The binder, an antibody Fv, covered the N-terminal tail and adjoining helix of its target, the ribbon-helix-helix antitoxin component of a toxin-antitoxin system from Eubacteriales. This surface mixed acidic, basic and hydrophobic side chains. All structures and binding effects here were model predictions, and experiments might show something different.

Target sequence: MLSKNVFIDGIERLVLEYKDKGFDMTKEKAEQWYSFMKNMSESEFNRKIDNCLMTCRRSPTMADVLDIKDNPNETQRPQIPYI

Starting design: VH: QVQLQESGAELVRPGASVKLSCKASGYTFTFYGMNWVKQRPGQGLEWIGNIRPILKLINYNQKFKDKATLTVDKSSNTAYIQLSSPTSEDSAVYYCTRRVRMNYYWGQGTTLTVSA VL: DIQLTQSPALMSASPGEKVTMTCSASSSINNVYWYQQKPRSSPKPWIYLESPLESGVPARFSGSGSGTSYSLTISSMEAEDAATYYCQQGHGLAMTFGGGTKLELK

The two are predicted to dock like this:
Amino acid sequence: MLSKNVFIDGIERLVLEYKDKGFDMTKEKAEQWYSFMKNMSESEFNRKIDNCLMTCRRSPTMADVLDIKDNPNETQRPQIPYI
Amino acid sequence: QVQLQESGAELVRPGASVKLSCKASGYTFTFYGMNWVKQRPGQGLEWIGNIRPILKLINYNQKFKDKATLTVDKSSNTAYIQLSSPTSEDSAVYYCTRRVRMNYYWGQGTTLTVSA
Amino acid sequence: DIQLTQSPALMSASPGEKVTMTCSASSSINNVYWYQQKPRSSPKPWIYLESPLESGVPARFSGSGSGTSYSLTISSMEAEDAATYYCQQGHGLAMTFGGGTKLELK
Repeated sequence: MLSKNVFIDGIERLVLEYKDKGFDMTKEKAEQWYSFMKNMSESEFNRKIDNCLMTCRRSPTMADVLDIKDNPNETQRPQIPYI
Repeated sequence: QVQLQESGAELVRPGASVKLSCKASGYTFTFYGMNWVKQRPGQGLEWIGNIRPILKLINYNQKFKDKATLTVDKSSNTAYIQLSSPTSEDSAVYYCTRRVRMNYYWGQGTTLTVSA
Repeated sequence: DIQLTQSPALMSASPGEKVTMTCSASSSINNVYWYQQKPRSSPKPWIYLESPLESGVPARFSGSGSGTSYSLTISSMEAEDAATYYCQQGHGLAMTFGGGTKLELK
């Protein structure tokens, strides 16, 4: 269960990194994000924030933070050991 | 380590505006939120409000909305609480406290006495 | 708005007695914190996130609970445990405190 304090800490981390890239978090937007994330564990939520900070080069969407793929039928690229 | 150093004890006359400070320092670079808590002699703890400068967000306990003004000076890593029109009801110890990760760190408290 | 009610407001215990005090929330919460406060001192973090003990807290202390009902237990009262104990919720954006339980040495 994700507490509102941990959620808002994570949002603060995103604002710190992405504010200059157009990330704008309003109260209404934060409430919507929380409604989708509130049942996530705090460790999973923090891990998703960390992953976003390491991979998103522009202002993240909620889908970027949740790591939701745009194409659910896309197969993973085959793994080839040491090419 | 996180450390919160509050300003010294204050004695003020009724109606004389007063501003208390809380200077933060520690290993963690990021300035999270800062909470202010009031405790009257022999009484419990009352949350006054929280300020998060990165989010430009201030949340007040409704009881203190017209009494307290929370501000921050980012350059000195210092949080402030200003009390308007102090009365004897404002005589109390004022604590600053902040949560870093999952732990709360507290200042030593500032005693405010409003003379009768 | 979440309200925390601590019970009892005042209690006494002799050395060696088991002590239990409660913190009840007006709605379901998590991330409950406990503080020990002695006269003329700031509140001292004691138990965080319902049950883990802060550094330096004696093992005779324990915290438990979920939903709307939380407790702090001292398995065997010591003289140094005489203090006021506060619960606090950290689930919401505000810090909400209980009214406190004053524990006296009998």

Binder residues carry H: for the heavy chain or L: for the light chain, and target residues carry no prefix. Numbering runs sequentially along each chain and follows no antibody convention. Each variant was built on and compared with the parent sequence, the best design up to that point.

The H:R99N variant was predicted to reduce binding sharply relative to the parent sequence. In CDR-H3, H:R99 had formed a salt bridge with D9 and lain against N5, hydrogen bonding to its backbone. The shorter, neutral asparagine only grazed D9, and the backbone hydrogen bond from L:G90 to N5 also disappeared. Arginine's reach and charge probably both mattered here.

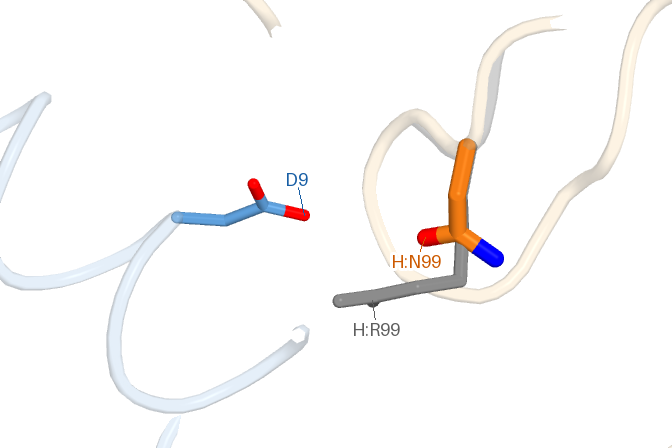
H:R99N beside D9, with the old binder laid onto the new pose, the old side chain gray, the new one orange and target residues blue. The close-ups each come from a single predicted structure, whose polar contacts are dashed; only those that persist from model to model count as bonds in the text.

With H:L55N and L:L93I together, predicted binding went down steeply. H:L55 in CDR-H2 had rested against E12 and V15, and L:L93 in CDR-L3 against K4 and I8. The variant could not be placed reliably on the target. A polar amide might have suited V15 poorly, or isoleucine's branching might have disturbed the light-chain loop, but the effects could not be separated.

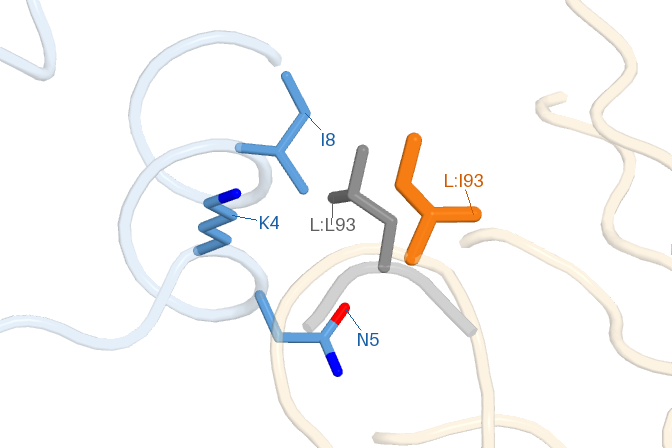
L:L93I with K4, N5 and I8, the variant laid onto the earlier design's pose.

The computed affinity of the H:I54L and H:R99K variant came out far behind the parent's. H:I54 in CDR-H2 had lain across E12, V15 and L16, while H:R99 had engaged N5 and D9. No dependable binding pose emerged, although both changes were conservative. Keeping hydrophobicity and charge was evidently not enough, which suggested that side-chain shape mattered at one or both positions.

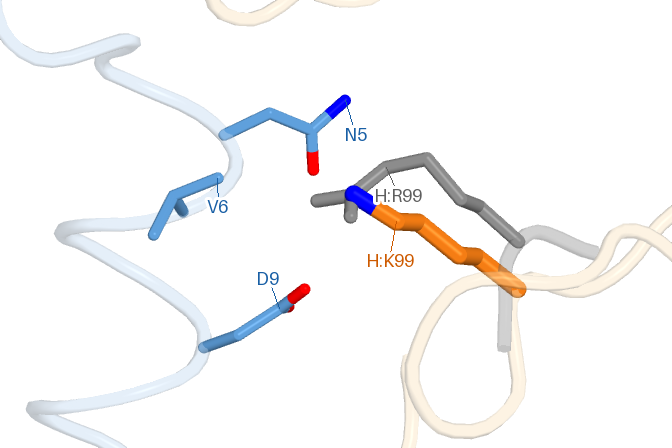
H:R99K with N5, V6 and D9.

Bearing H:I54R and L:N30G, the binder was expected to hold the target much less strongly. One change put a charge where isoleucine had met V15 and L16. The other removed the CDR-L1 amide that had hydrogen bonded to the backbone of M1. Either could have been costly, and the modelled complex was too uncertain to show new contacts.

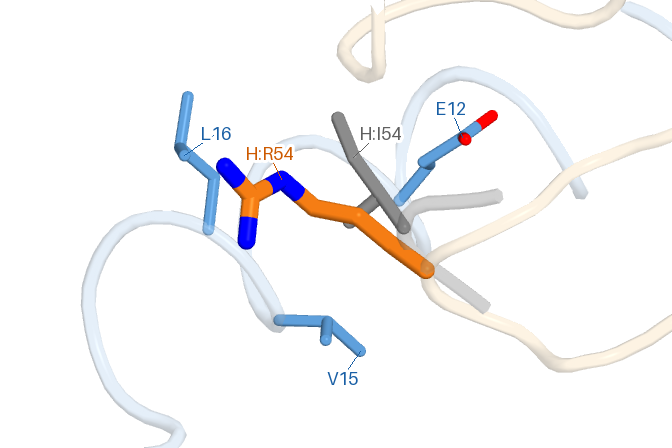
H:I54R with E12, V15 and L16.

H:R52F on its own greatly weakened predicted binding. In CDR-H2, H:R52 had leaned on I8 and formed salt bridges with D9 and E12, acidic residues about one helical turn apart. Phenylalanine could offer I8 a hydrophobic surface but could not pair with the carboxylates, which probably explained why the variant found no convincing pose.

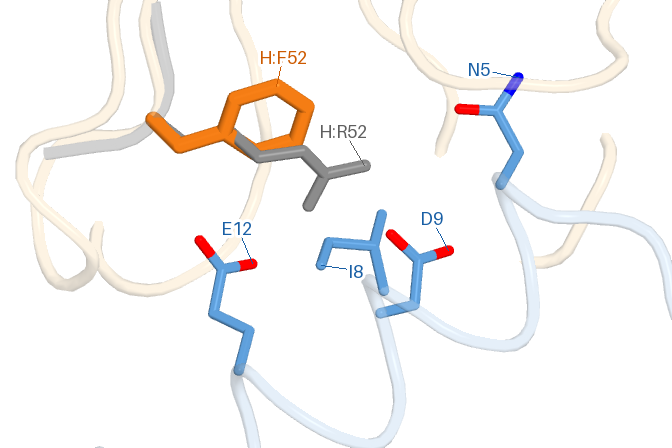
H:R52F with N5, I8, D9 and E12, the variant laid onto the earlier design's pose.

Against the parent sequence, the H:L55V and H:R99Q variant lost heavily on predicted affinity. The shorter valine still touched E12 but no longer reached V15. Glutamine merely brushed N5, V6 and D9, with neither the salt bridge nor the hydrogen bond that arginine had made. The result resembled that of H:R99N, though the valine may have shared the cost.

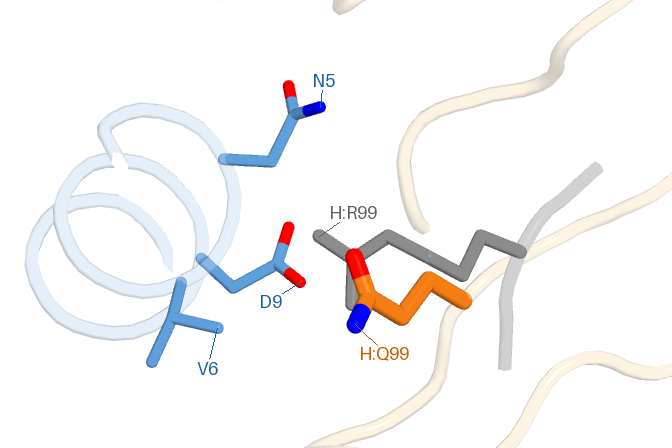
H:R99Q with N5, V6 and D9.

The variant combining H:F31L and L:H91F was predicted to improve binding. In CDR-H1, H:F31 had hardly met E12, whereas leucine settled against E12, R13 and L16. Its neighbor H:Y32 gained contact with D9 and a backbone hydrogen bond to E12. In CDR-L3, L:F91 kept the histidine's contact with S3 and its backbone pairing with K4, and also reached the nonpolar M1. A closer fit at either site could have accounted for the gain, and both changes entered the parent sequence.

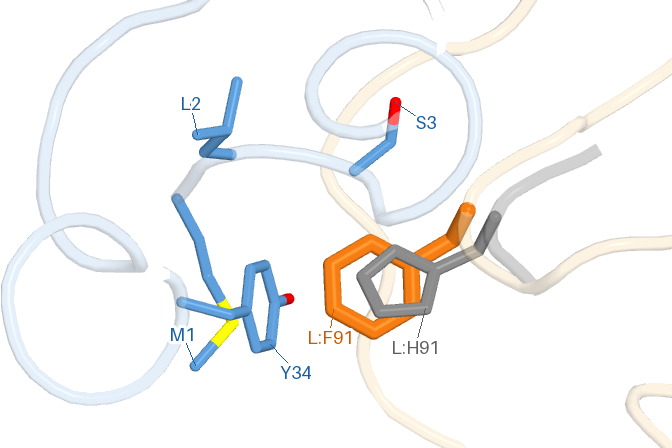
L:H91F with M1, L2, S3 and Y34.

With L:G92D, predicted binding went up. The CDR-L3 glycine had offered only a backbone hydrogen bond to N5. Aspartate preserved it and added a salt bridge to K4, while the adjacent L:F91 gained side-chain contact with K4 and backbone pairing with N5. Pairing the lysine's charge appeared to secure this loop against the start of the helix, even though H:L31 lost touch with L16. The change was carried forward.

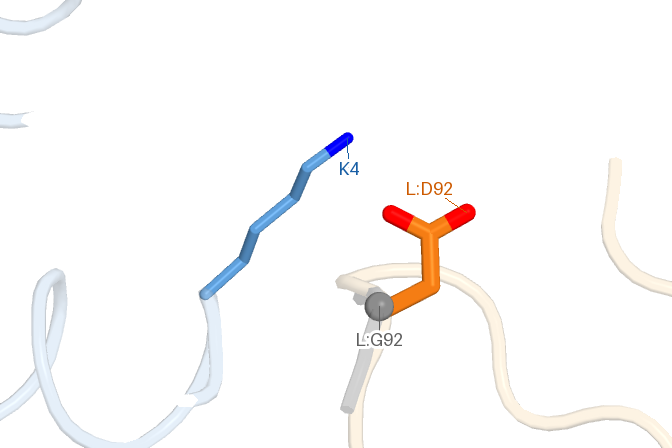
L:G92D with K4.

Set against the parent sequence, the H:R52E and L:L93Y variant came out far behind in computed affinity. Reversing the charge at H:52 removed the salt bridges to D9 and E12 and left a carboxylate close to E12. H:Y32 also lost its hold on those acidic residues. L:Y93 retained the leucine's contacts with K4 and I8, though not N5. Repulsion at H:52 seemed the likelier cause, but the tyrosine was never tested alone.

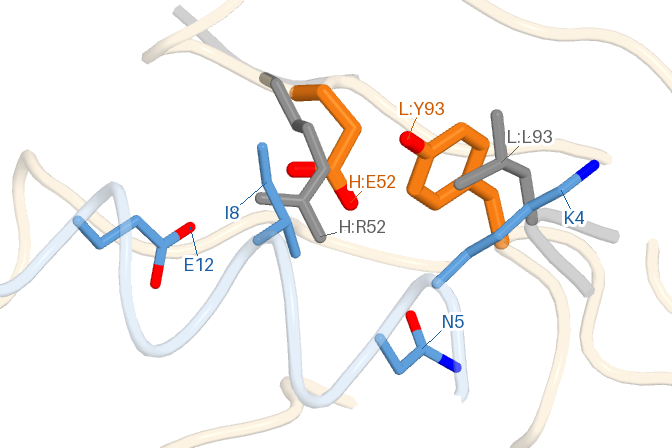
H:R52E and L:L93Y with K4, N5, I8 and E12, the old binder laid onto the new pose.

Carrying H:L31R and H:Y32G, the binder was expected to bind the target more strongly. The contacts did not explain this. H:R31 gave up the leucine's contact with E12 and sat near the similarly charged R13. H:G32 kept the backbone hydrogen bond to E12 but lost the tyrosine's contact with D9. Elsewhere, H:I54 left V15, and H:R99 lost its hydrogen bond to N5. Extra positive charge near the acidic patch or relief of crowding might have helped. The pair joined the parent sequence.

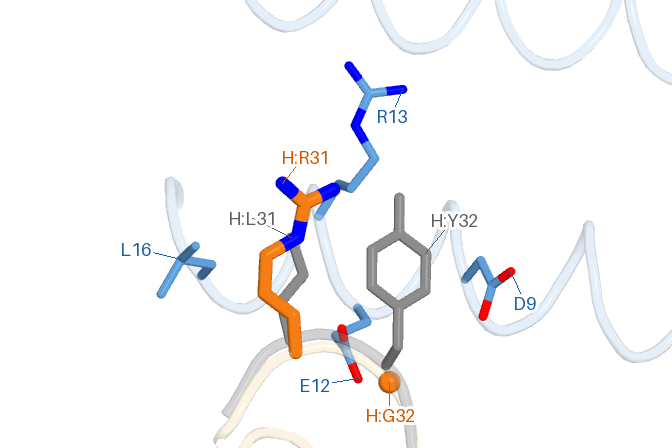
H:L31R and H:Y32G with D9, E12, R13 and L16.

The effect of H:R99H was to weaken predicted binding. Histidine, shorter than arginine and mostly uncharged at neutral pH, lay against N5 and made no salt bridge to D9. H:R31 took up a salt bridge with D9, and H:Y104 hydrogen bonded to N5, but these apparently did not make up for the arginine in CDR-H3.

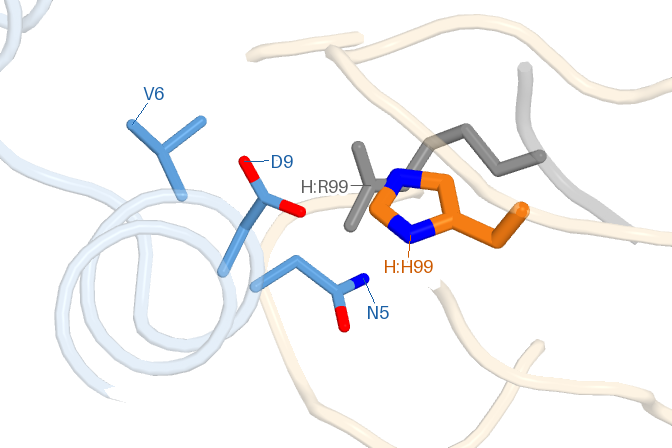
H:R99H with N5, V6 and D9.

The H:G32R and H:Y104N variant lost to the parent sequence on predicted affinity. H:R32 exchanged the glycine's backbone hydrogen bond to E12 for a salt bridge with the same residue. At H:104 in CDR-H3, tyrosine had skimmed N5, and asparagine made no lasting contact. These contacts offered no clear explanation. A third arginine might have been crowded beside H:R31 and H:R52, or the tyrosine might have supported its own loop.

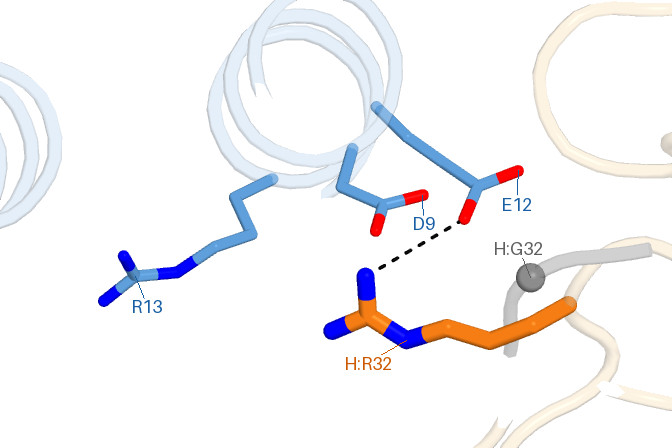
H:G32R with D9, E12 and R13.

Together, H:R52W and L:N31D reduced predicted binding. Tryptophan rested on I8 but gave up the salt bridges to D9 and E12. H:R31 took these over, while H:R99 lost its own to D9. In CDR-L1, L:N31 had hydrogen bonded to S3 and E42. Aspartate kept the bond to S3 but brought a negative charge up to E42. Both changes plausibly worsened the electrostatic match.

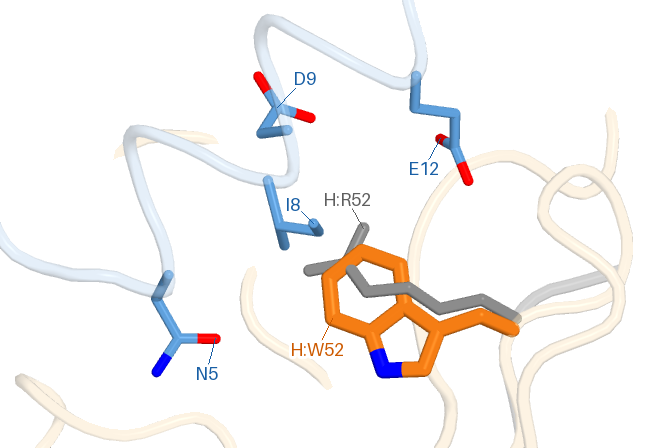
H:R52W with N5, I8, D9 and E12.

With H:I54Y and H:L55T, modelled binding dropped a long way. H:I54 had touched E12, whereas tyrosine found no consistent partner. H:L55 had spanned I8, E12 and V15. Threonine stayed against E12 and hydrogen bonded to it, but left both hydrophobic residues. The new polar bond seemed a poor exchange for aliphatic cover of the helix, although neither change was isolated.

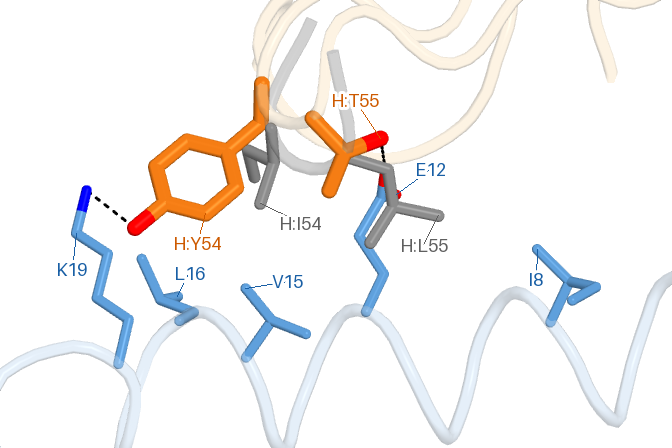
H:L55T and H:I54Y with I8, E12, V15, L16 and K19.

The predicted affinity of the L:I29V and L:F91Y variant came out about even with the parent's. In CDR-L1, valine, like isoleucine, only glanced off M1. L:Y91 kept the phenylalanine's contacts with M1, S3 and K4 and its backbone pairing with K4 and N5, and its hydroxyl reached Y34 on the target. The site appeared to accept either ring, but the added hydrogen bond brought no evident net benefit, so the parent sequence stayed unchanged.

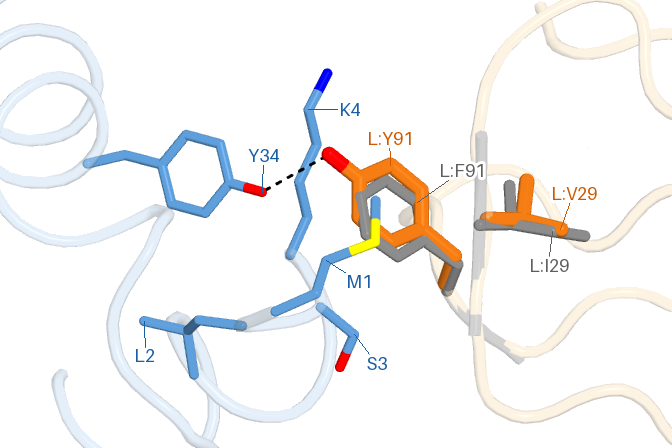
L:F91Y and L:I29V with M1, L2, S3, K4 and Y34.

Bearing L:S28D and L:N30F, the binder was predicted to bind far less strongly. L:S28 had been at the fringe of M1, and aspartate had no persistent contact. L:F30 still lay against M1 but could not make the asparagine's hydrogen bond to its backbone. L:N31 also lost its bonds to S3 and E42, and H:M102 shifted from V6 to E42. The changes seemed to have unsettled the polar network around the target's N-terminus.

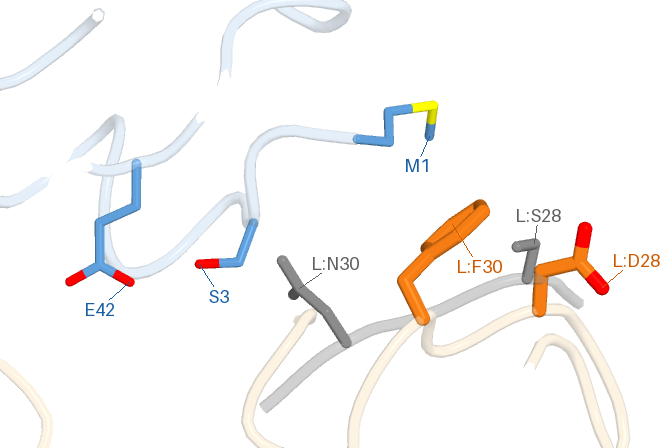
L:N30F and L:S28D with M1, S3 and E42.

The best design overall differed from the start by H:F31R, H:Y32G, L:H91F and L:G92D. Its predicted binding was far better than the starting design's, and its interface was modelled with confidence.

Final design: VH: QVQLQESGAELVRPGASVKLSCKASGYTFTRGGMNWVKQRPGQGLEWIGNIRPILKLINYNQKFKDKATLTVDKSSNTAYIQLSSPTSEDSAVYYCTRRVRMNYYWGQGTTLTVSA VL: DIQLTQSPALMSASPGEKVTMTCSASSSINNVYWYQQKPRSSPKPWIYLESPLESGVPARFSGSGSGTSYSLTISSMEAEDAATYYCQQGFDLAMTFGGGTKLELK

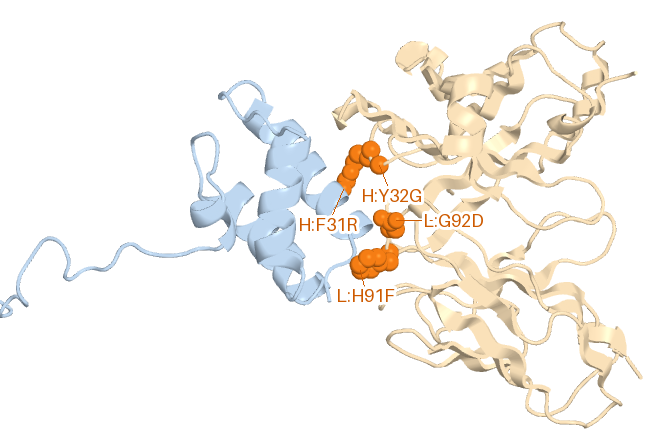
The whole final complex, with the target pale blue, the binder pale orange and the side chains that differ from the start shown as orange spheres.

On the helix, the predictions favored arginine at H:52, facing D9 and E12, and at H:99, facing D9. These were the best-supported requirements, since single replacements at each position lowered computed binding. They also favored keeping the aliphatic H:I54 and H:L55 over the stretch formed by I8, E12 and V15, and L:L93 against K4, N5 and I8, although these were only varied in pairs. Arginine at H:31 with glycine at H:32 was preferred as a combination, for unclear reasons.

Toward the N-terminus, the predictions favored aspartate at L:92 for K4, and phenylalanine or tyrosine at L:91 over M1, S3 and K4, with the CDR-L3 backbone bonded to K4 and N5. Neutral amides at L:30 and L:31 appeared to suit the M1 backbone, S3 and E42. The modelled results argued against placing acidic side chains beside E12 or E42, trading aliphatic contact with the helix for polar groups, or assuming that an added hydrogen bond or salt bridge would by itself improve a design.